Seventeen-residue windows aside, what does a methyltransferase want from a nanobody?

The target is a protein-glutamate O-methyltransferase from an unclassified Hydrogenobaculum, possibly just one domain of it.

Target sequence: MIGIGSGFPILSKSDKPTSQRSIQTQQEINQLKSIDQDVRAHEMAHKIAGGDLTGPVNYKYVVGPNGKKYAVGGDVSIDVSSGPTPQATIKKMERVIKAALAPVDPSAQDRAVAAQAQQQLNQAQMELSQEGSNVSIYA

Starting nanobody: QVQLQESGGGLVQAGGSLRLSCKASGIIISSYMMTWYRQAPGKERELVALILPNGFTVTVDSVKGRFTISRDNVQNTVYLEMNNLKPEDTAVYYCNADLLFSPIEYWGQGTQVTVSS

The site combines a helical surface, including target Glu28, Ile35, Val39 and His42, with strands carrying Lys60, Val62 and Val72. The nanobody meets it with all three binding loops (CDRs) and some framework residues. Numbering is sequential along each chain, with no antibody scheme applied.

All structures and binding effects here are computed and would need experiments to confirm them. Each variant is built from, and compared with, the best design so far, called the template. Replacements are always in the nanobody.

What happens with Met33 to Ile and Ser102 to Ala? Met33 in CDR1 rests on target Val62 and Val72, while the backbone of Ser102 in CDR3 hydrogen-bonds to target Lys60.

Result: The pair is predicted to be advantageous and enters the template. The pose shifts, placing Ile33 against target Lys60 and Ala102 against Gln109. Framework Tyr37 gains a hydrogen bond to Lys60. In CDR2, Leu52 and Phe56 reach target Val72 and Leu32, although other contacts with Glu28 and Leu32 disappear. The new seating may explain the gain, but neither replacement can claim it alone.

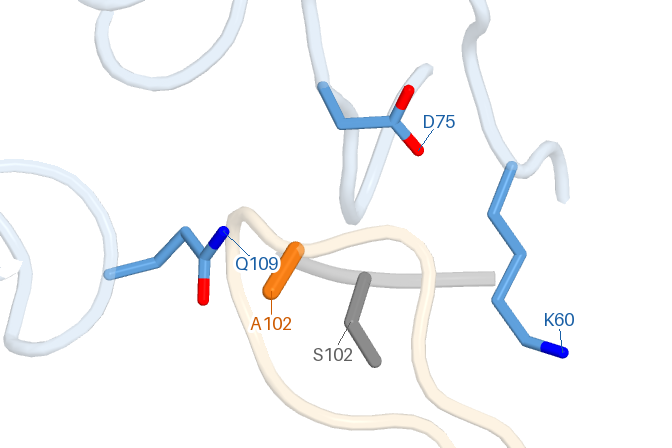
Ser102 to Ala near target Lys60, Asp75 and Gln109, with the old side chain gray, the new one orange and target residues blue. Here and below, any dashes link polar atoms that lie close in one sampled model; the text follows the consensus of the predictions, so the two can differ.

How about Asp98 to Tyr with Ile104 to Asn, both in CDR3? Asp98 forms a salt bridge with target Lys60, and Ile104 grazes Gln109.

Result: This is predicted to be severely damaging, with no reliable pose. Losing the charge pair is a plausible cause, though Asn104 may contribute.

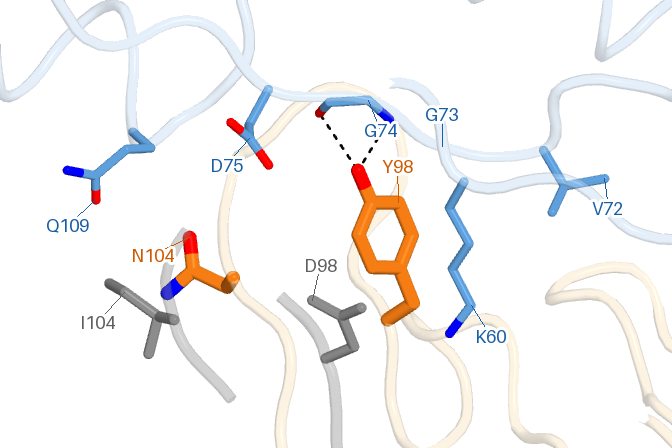
Asp98 to Tyr and Ile104 to Asn, with target Lys60, Val72, Asp75 and Gln109.

What does Phe101 to His do? This CDR3 ring lies against target Val39, His42 and Ser107, and its backbone hydrogen-bonds to that of Gly74.

Result: His101 is predicted to be advantageous and joins the template. It gives up Val39, keeps the other contacts and adds a hydrogen bond to target Glu43. A ring that can donate a hydrogen bond probably suits this partly polar patch better than a purely hydrophobic one.

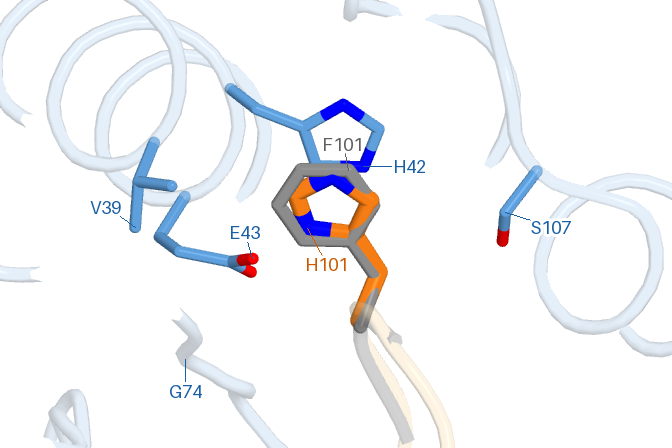
Phe101 to His among target Val39, His42, Glu43, Gly74 and Ser107.

What follows from Ile33 to Trp with Pro103 to Lys? Ile33 touches target Lys60, and Pro103 in CDR3 leans on Asp75.

Result: The prediction is heavily damaging, and the complex cannot be placed with confidence. Tryptophan may crowd the strands, or the loop may miss proline's rigidity.

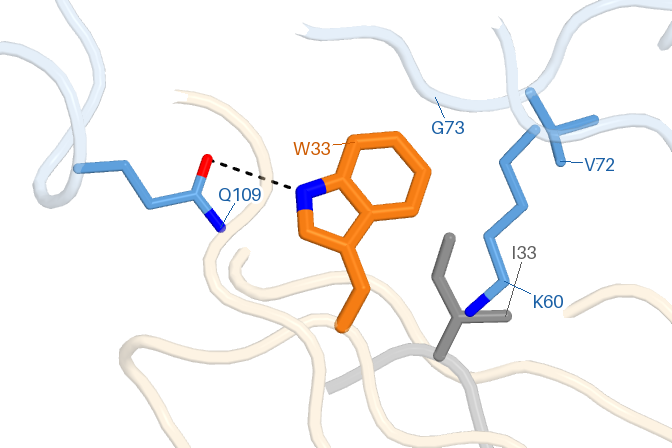
Ile33 to Trp near target Lys60, Val72, Gly73 and Gln109.

What about Ala102 to Gly? The alanine sits against target Gln109.

Result: Removing one methyl group is predicted to be strongly damaging. Gly102 and Leu100 both make backbone hydrogen bonds with target Gly74, but His101 loses its own, and Tyr37 lets go of Lys60. Glycine's flexibility probably lets the loop settle less favorably.

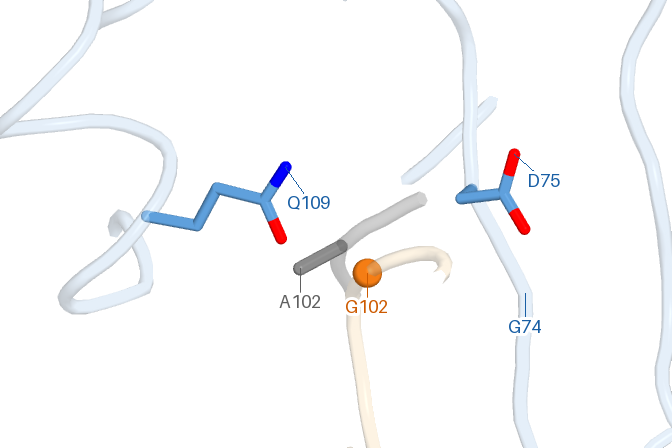
Ala102 to Gly beside target Gly74, Asp75 and Gln109.

How does Ile33 to Phe fare with Leu50 to Asn? Ile33 contacts target Lys60, and Leu50 in CDR2 covers Val62.

Result: No dependable pose emerges, and the pair is predicted to be very damaging. Asparagine is a poor chemical match for valine, and the larger ring at 33 may also interfere.

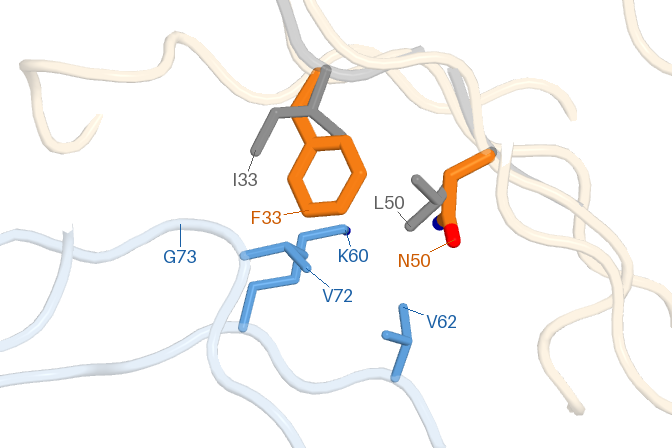
Ile33 to Phe and Leu50 to Asn, laid onto the template's pose near target Lys60, Val62 and Val72.

What if Ala102 to Gly comes with Pro103 to Gly? These neighbors rest on target Gln109 and Asp75, respectively.

Result: The double glycine is predicted to be damaging. Both residues now only brush the target, while Phe56 regains target Glu28. A looser loop is a likely cost, but the contacts do not explain why this hurts less than Gly102 alone.

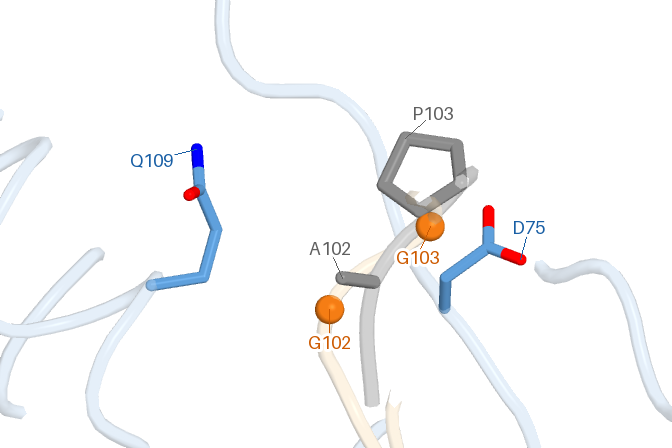
Ala102 to Gly and Pro103 to Gly beside target Asp75 and Gln109.

Does Asp98 to Glu make a difference? Asp98 is the salt-bridge partner of target Lys60.

Result: Glutamate is predicted to be tolerated, with essentially no change, so the template keeps Asp98. The bridge persists, suggesting that either acid can reach the lysine.

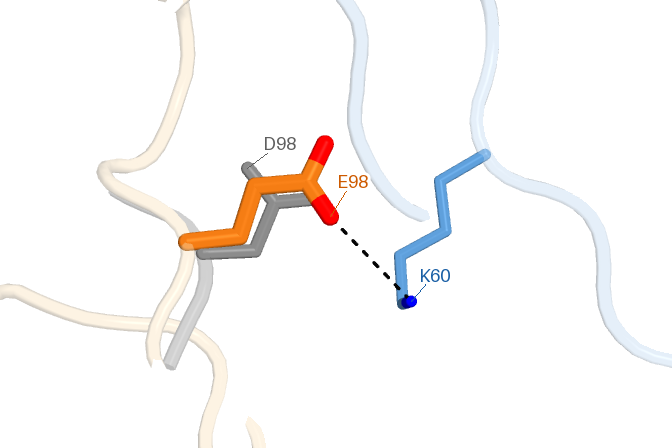
Asp98 to Glu opposite target Lys60.

What comes of Leu100 to Gln with Pro103 to Gly? Leu100 in CDR3 skims target Val72 and Gly73, while Pro103 meets Asp75.

Result: Together they are predicted to be damaging. Gln100 hydrogen-bonds to the backbone of target Val72, but Gly103 keeps little contact with Asp75. Losing the proline may outweigh the new bond.

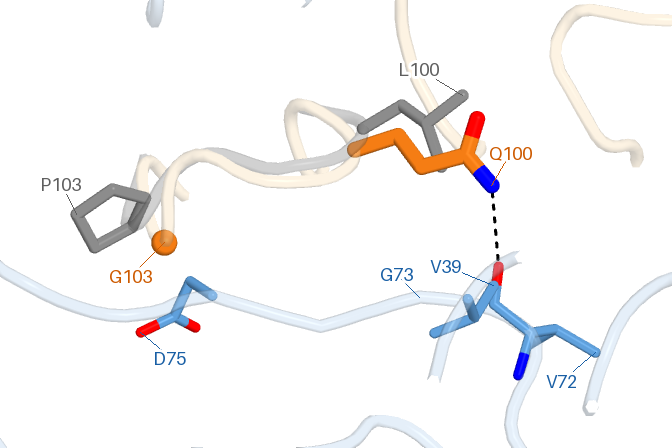
Leu100 to Gln and Pro103 to Gly, with target Val39, Val72, Gly73 and Asp75.

What about Phe56 to Tyr with Pro103 to Val? Phe56 lies along target Gln31, Leu32 and Ile35, and Pro103 against Asp75.

Result: This variant is predicted to be badly damaging, and its pose is uncertain. The added hydroxyl may fit poorly against the helix, or valine may reshape CDR3.

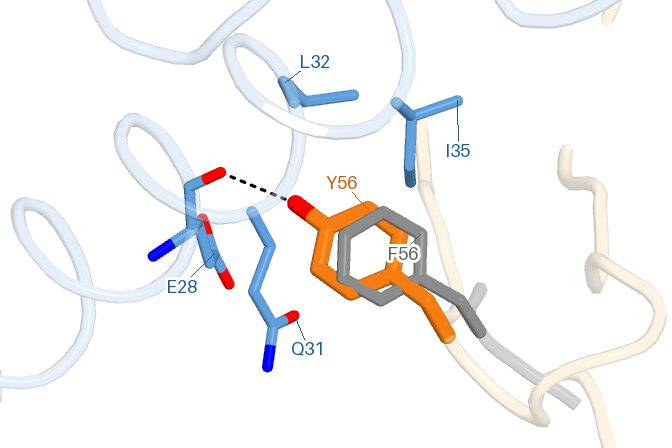
Phe56 to Tyr beside target Glu28, Gln31, Leu32 and Ile35.

What is the effect of Ala102 to Val? Alanine presents a single methyl group to target Gln109.

Result: Valine is predicted to be strongly damaging. It still touches Gln109, and His101 adds contact with target Glu43, so the contacts offer no clear explanation. Taken with glycine, this suggests a position that wants a side chain, but a very small one.

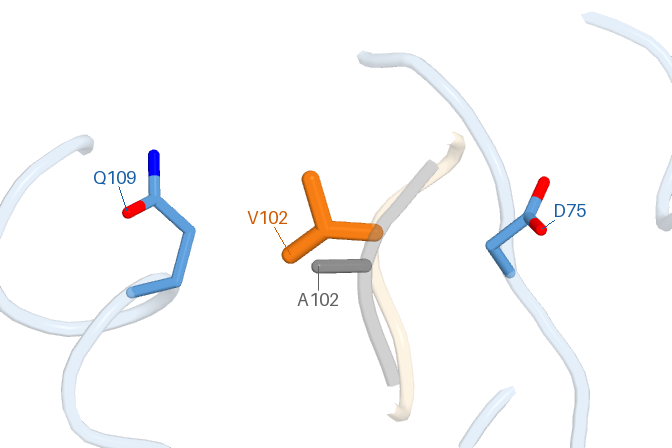
Ala102 to Val near target Asp75 and Gln109.

How does Val58 to Ile work with Pro103 to Lys? Val58 in CDR2 touches target Val62, and Pro103 touches Asp75.

Result: The predicted effect is severely damaging, leaving no trustworthy pose. Lysine could in principle pair with the aspartate, yet both variants carrying it fare poorly. A contribution from Ile58 cannot be excluded.

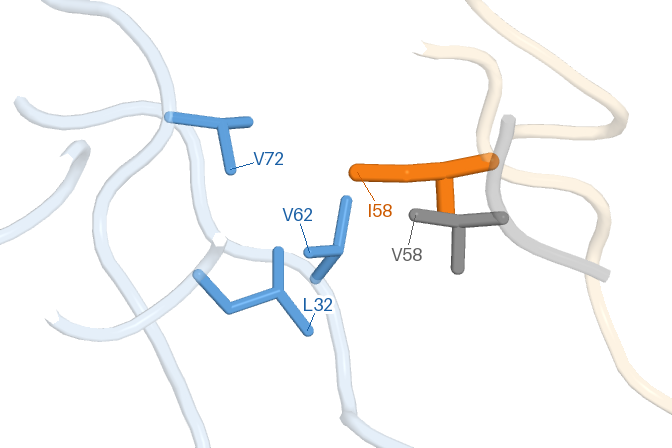
Val58 to Ile near target Leu32, Val62 and Val72.

What does Leu100 to Thr bring? The leucine makes only glancing contact with target Val72 and Gly73.

Result: Threonine is predicted to be damaging, even though its backbone hydrogen-bonds with target Gly74 and Asp98 adds contact with Lys60. The contacts leave this unexplained, though a short, branched side chain may suit the loop poorly.

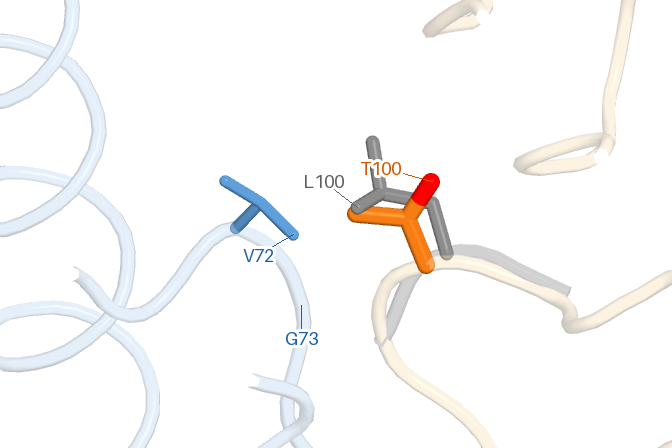
Leu100 to Thr beside target Val72 and Gly73.

What happens when Leu50 to Ser accompanies Pro103 to Gly? The original residues rest on target Val62 and Asp75, respectively.

Result: A heavily damaging effect is predicted, without a credible pose. Other variants with Gly103 lose less, which hints that Val62 needs its hydrophobic partner.

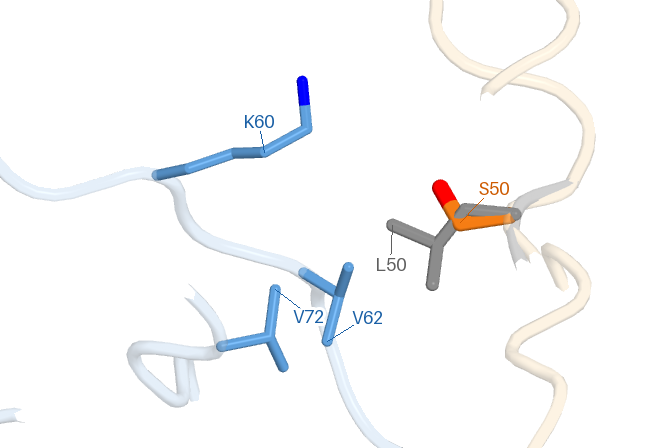
Leu50 to Ser, laid onto the template's pose near target Lys60, Val62 and Val72.

What about Ile33 to Met with Asp98 to Lys? Both current residues engage target Lys60, through packing and a salt bridge respectively.

Result: The pair is predicted to be very damaging, and the binding arrangement is unresolved. Repulsion between two lysines is a likely factor, although the return to methionine may also matter.

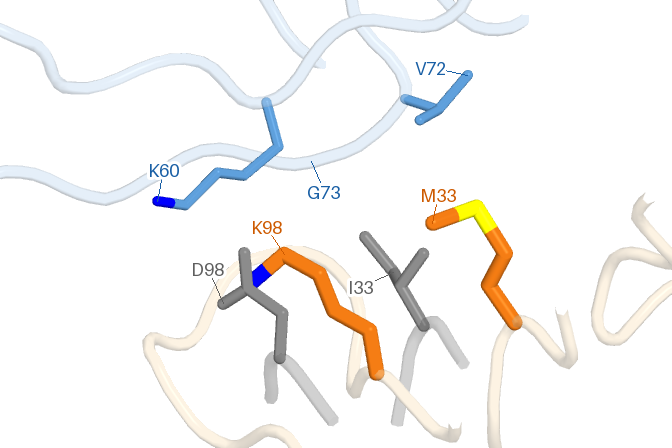
Ile33 to Met and Asp98 to Lys near target Lys60, Val72 and Gly73.

How do Leu52 to Ile and Asp98 to Tyr behave together? Leu52 spans target Ile35 and Val72, while Asp98 pairs with Lys60.

Result: Severely damaging is the prediction, with no convincing pose. Every variant lacking an acid at 98 behaves this way, pointing to the salt bridge, though each carries a second replacement.

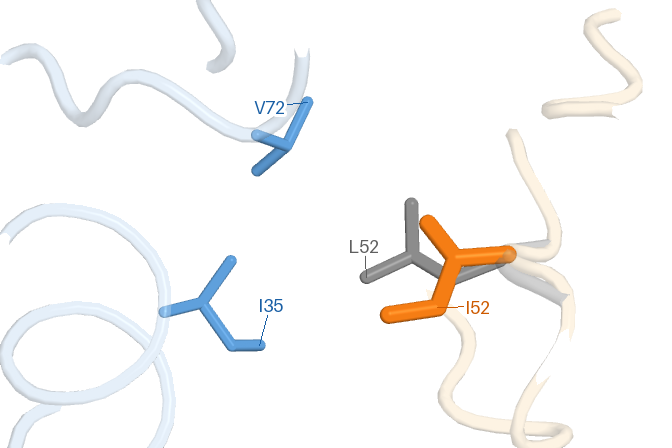
Leu52 to Ile, laid onto the template's pose near target Ile35 and Val72.

What does Asp98 to Glu do alongside Leu100 to Gln? Asp98 bridges to target Lys60, and Leu100 lightly touches Val72 and Gly73.

Result: The combination is predicted to be advantageous and becomes the template. Glu98 keeps the salt bridge. Gln100 hydrogen-bonds to the backbone of target Val72 and takes over the Gly74 backbone bond from His101. Since Glu98 alone is neutral, glutamine's reach to the strand probably helps, but it is never tried alone and may depend on the longer acid.

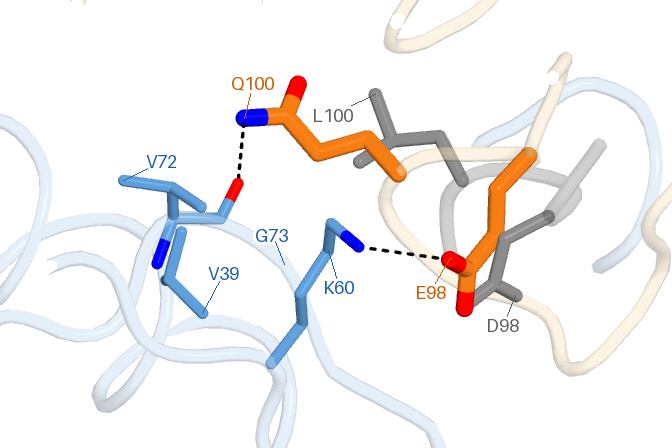
Leu100 to Gln and Asp98 to Glu, with target Val39, Lys60, Val72 and Gly73.

This template is the best design overall, with a confidently modelled interface and a large predicted advantage over the start. It carries Ile33, Glu98, Gln100, His101 and Ala102.

Final nanobody: QVQLQESGGGLVQAGGSLRLSCKASGIIISSYIMTWYRQAPGKERELVALILPNGFTVTVDSVKGRFTISRDNVQNTVYLEMNNLKPEDTAVYYCNAELQHAPIEYWGQGTQVTVSS

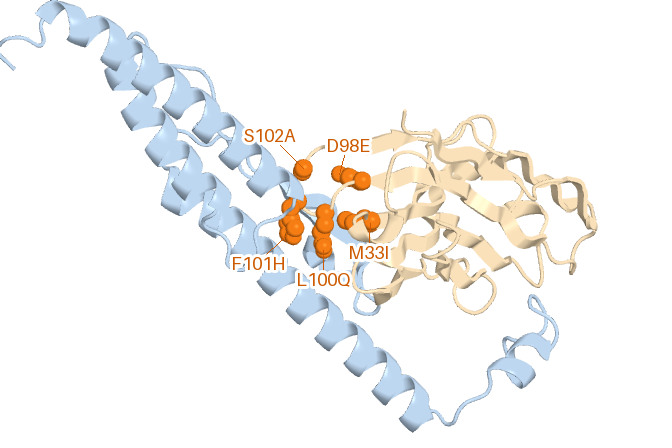
The whole final complex, with the target pale blue, the nanobody pale orange and the side chains that differ from the start as orange spheres.

So what does this target want? The predictions favor an acid at nanobody position 98 facing target Lys60, with Tyr37 and Ile33 meeting the same lysine. They favor hydrophobic cover from Leu50, Leu52, Phe56 and Val58 over target Leu32, Ile35, Val62 and Val72, while framework Lys64 pairs with target Glu28. In CDR3, they favor glutamine at 100 (together with Glu98) for the strand backbone, histidine at 101 for target Glu43, alanine at 102 against Gln109 and proline at 103 against Asp75.

The clearest things to avoid are glycine or valine at 102 and threonine at 100. Removing the acid at 98, putting aromatic rings at 33 or polar residues at 50, and replacing Pro103 also look unfavorable, though that evidence comes only from paired replacements. Extra hydrogen bonds alone are no guarantee of better predicted binding, since some damaging variants gain them too.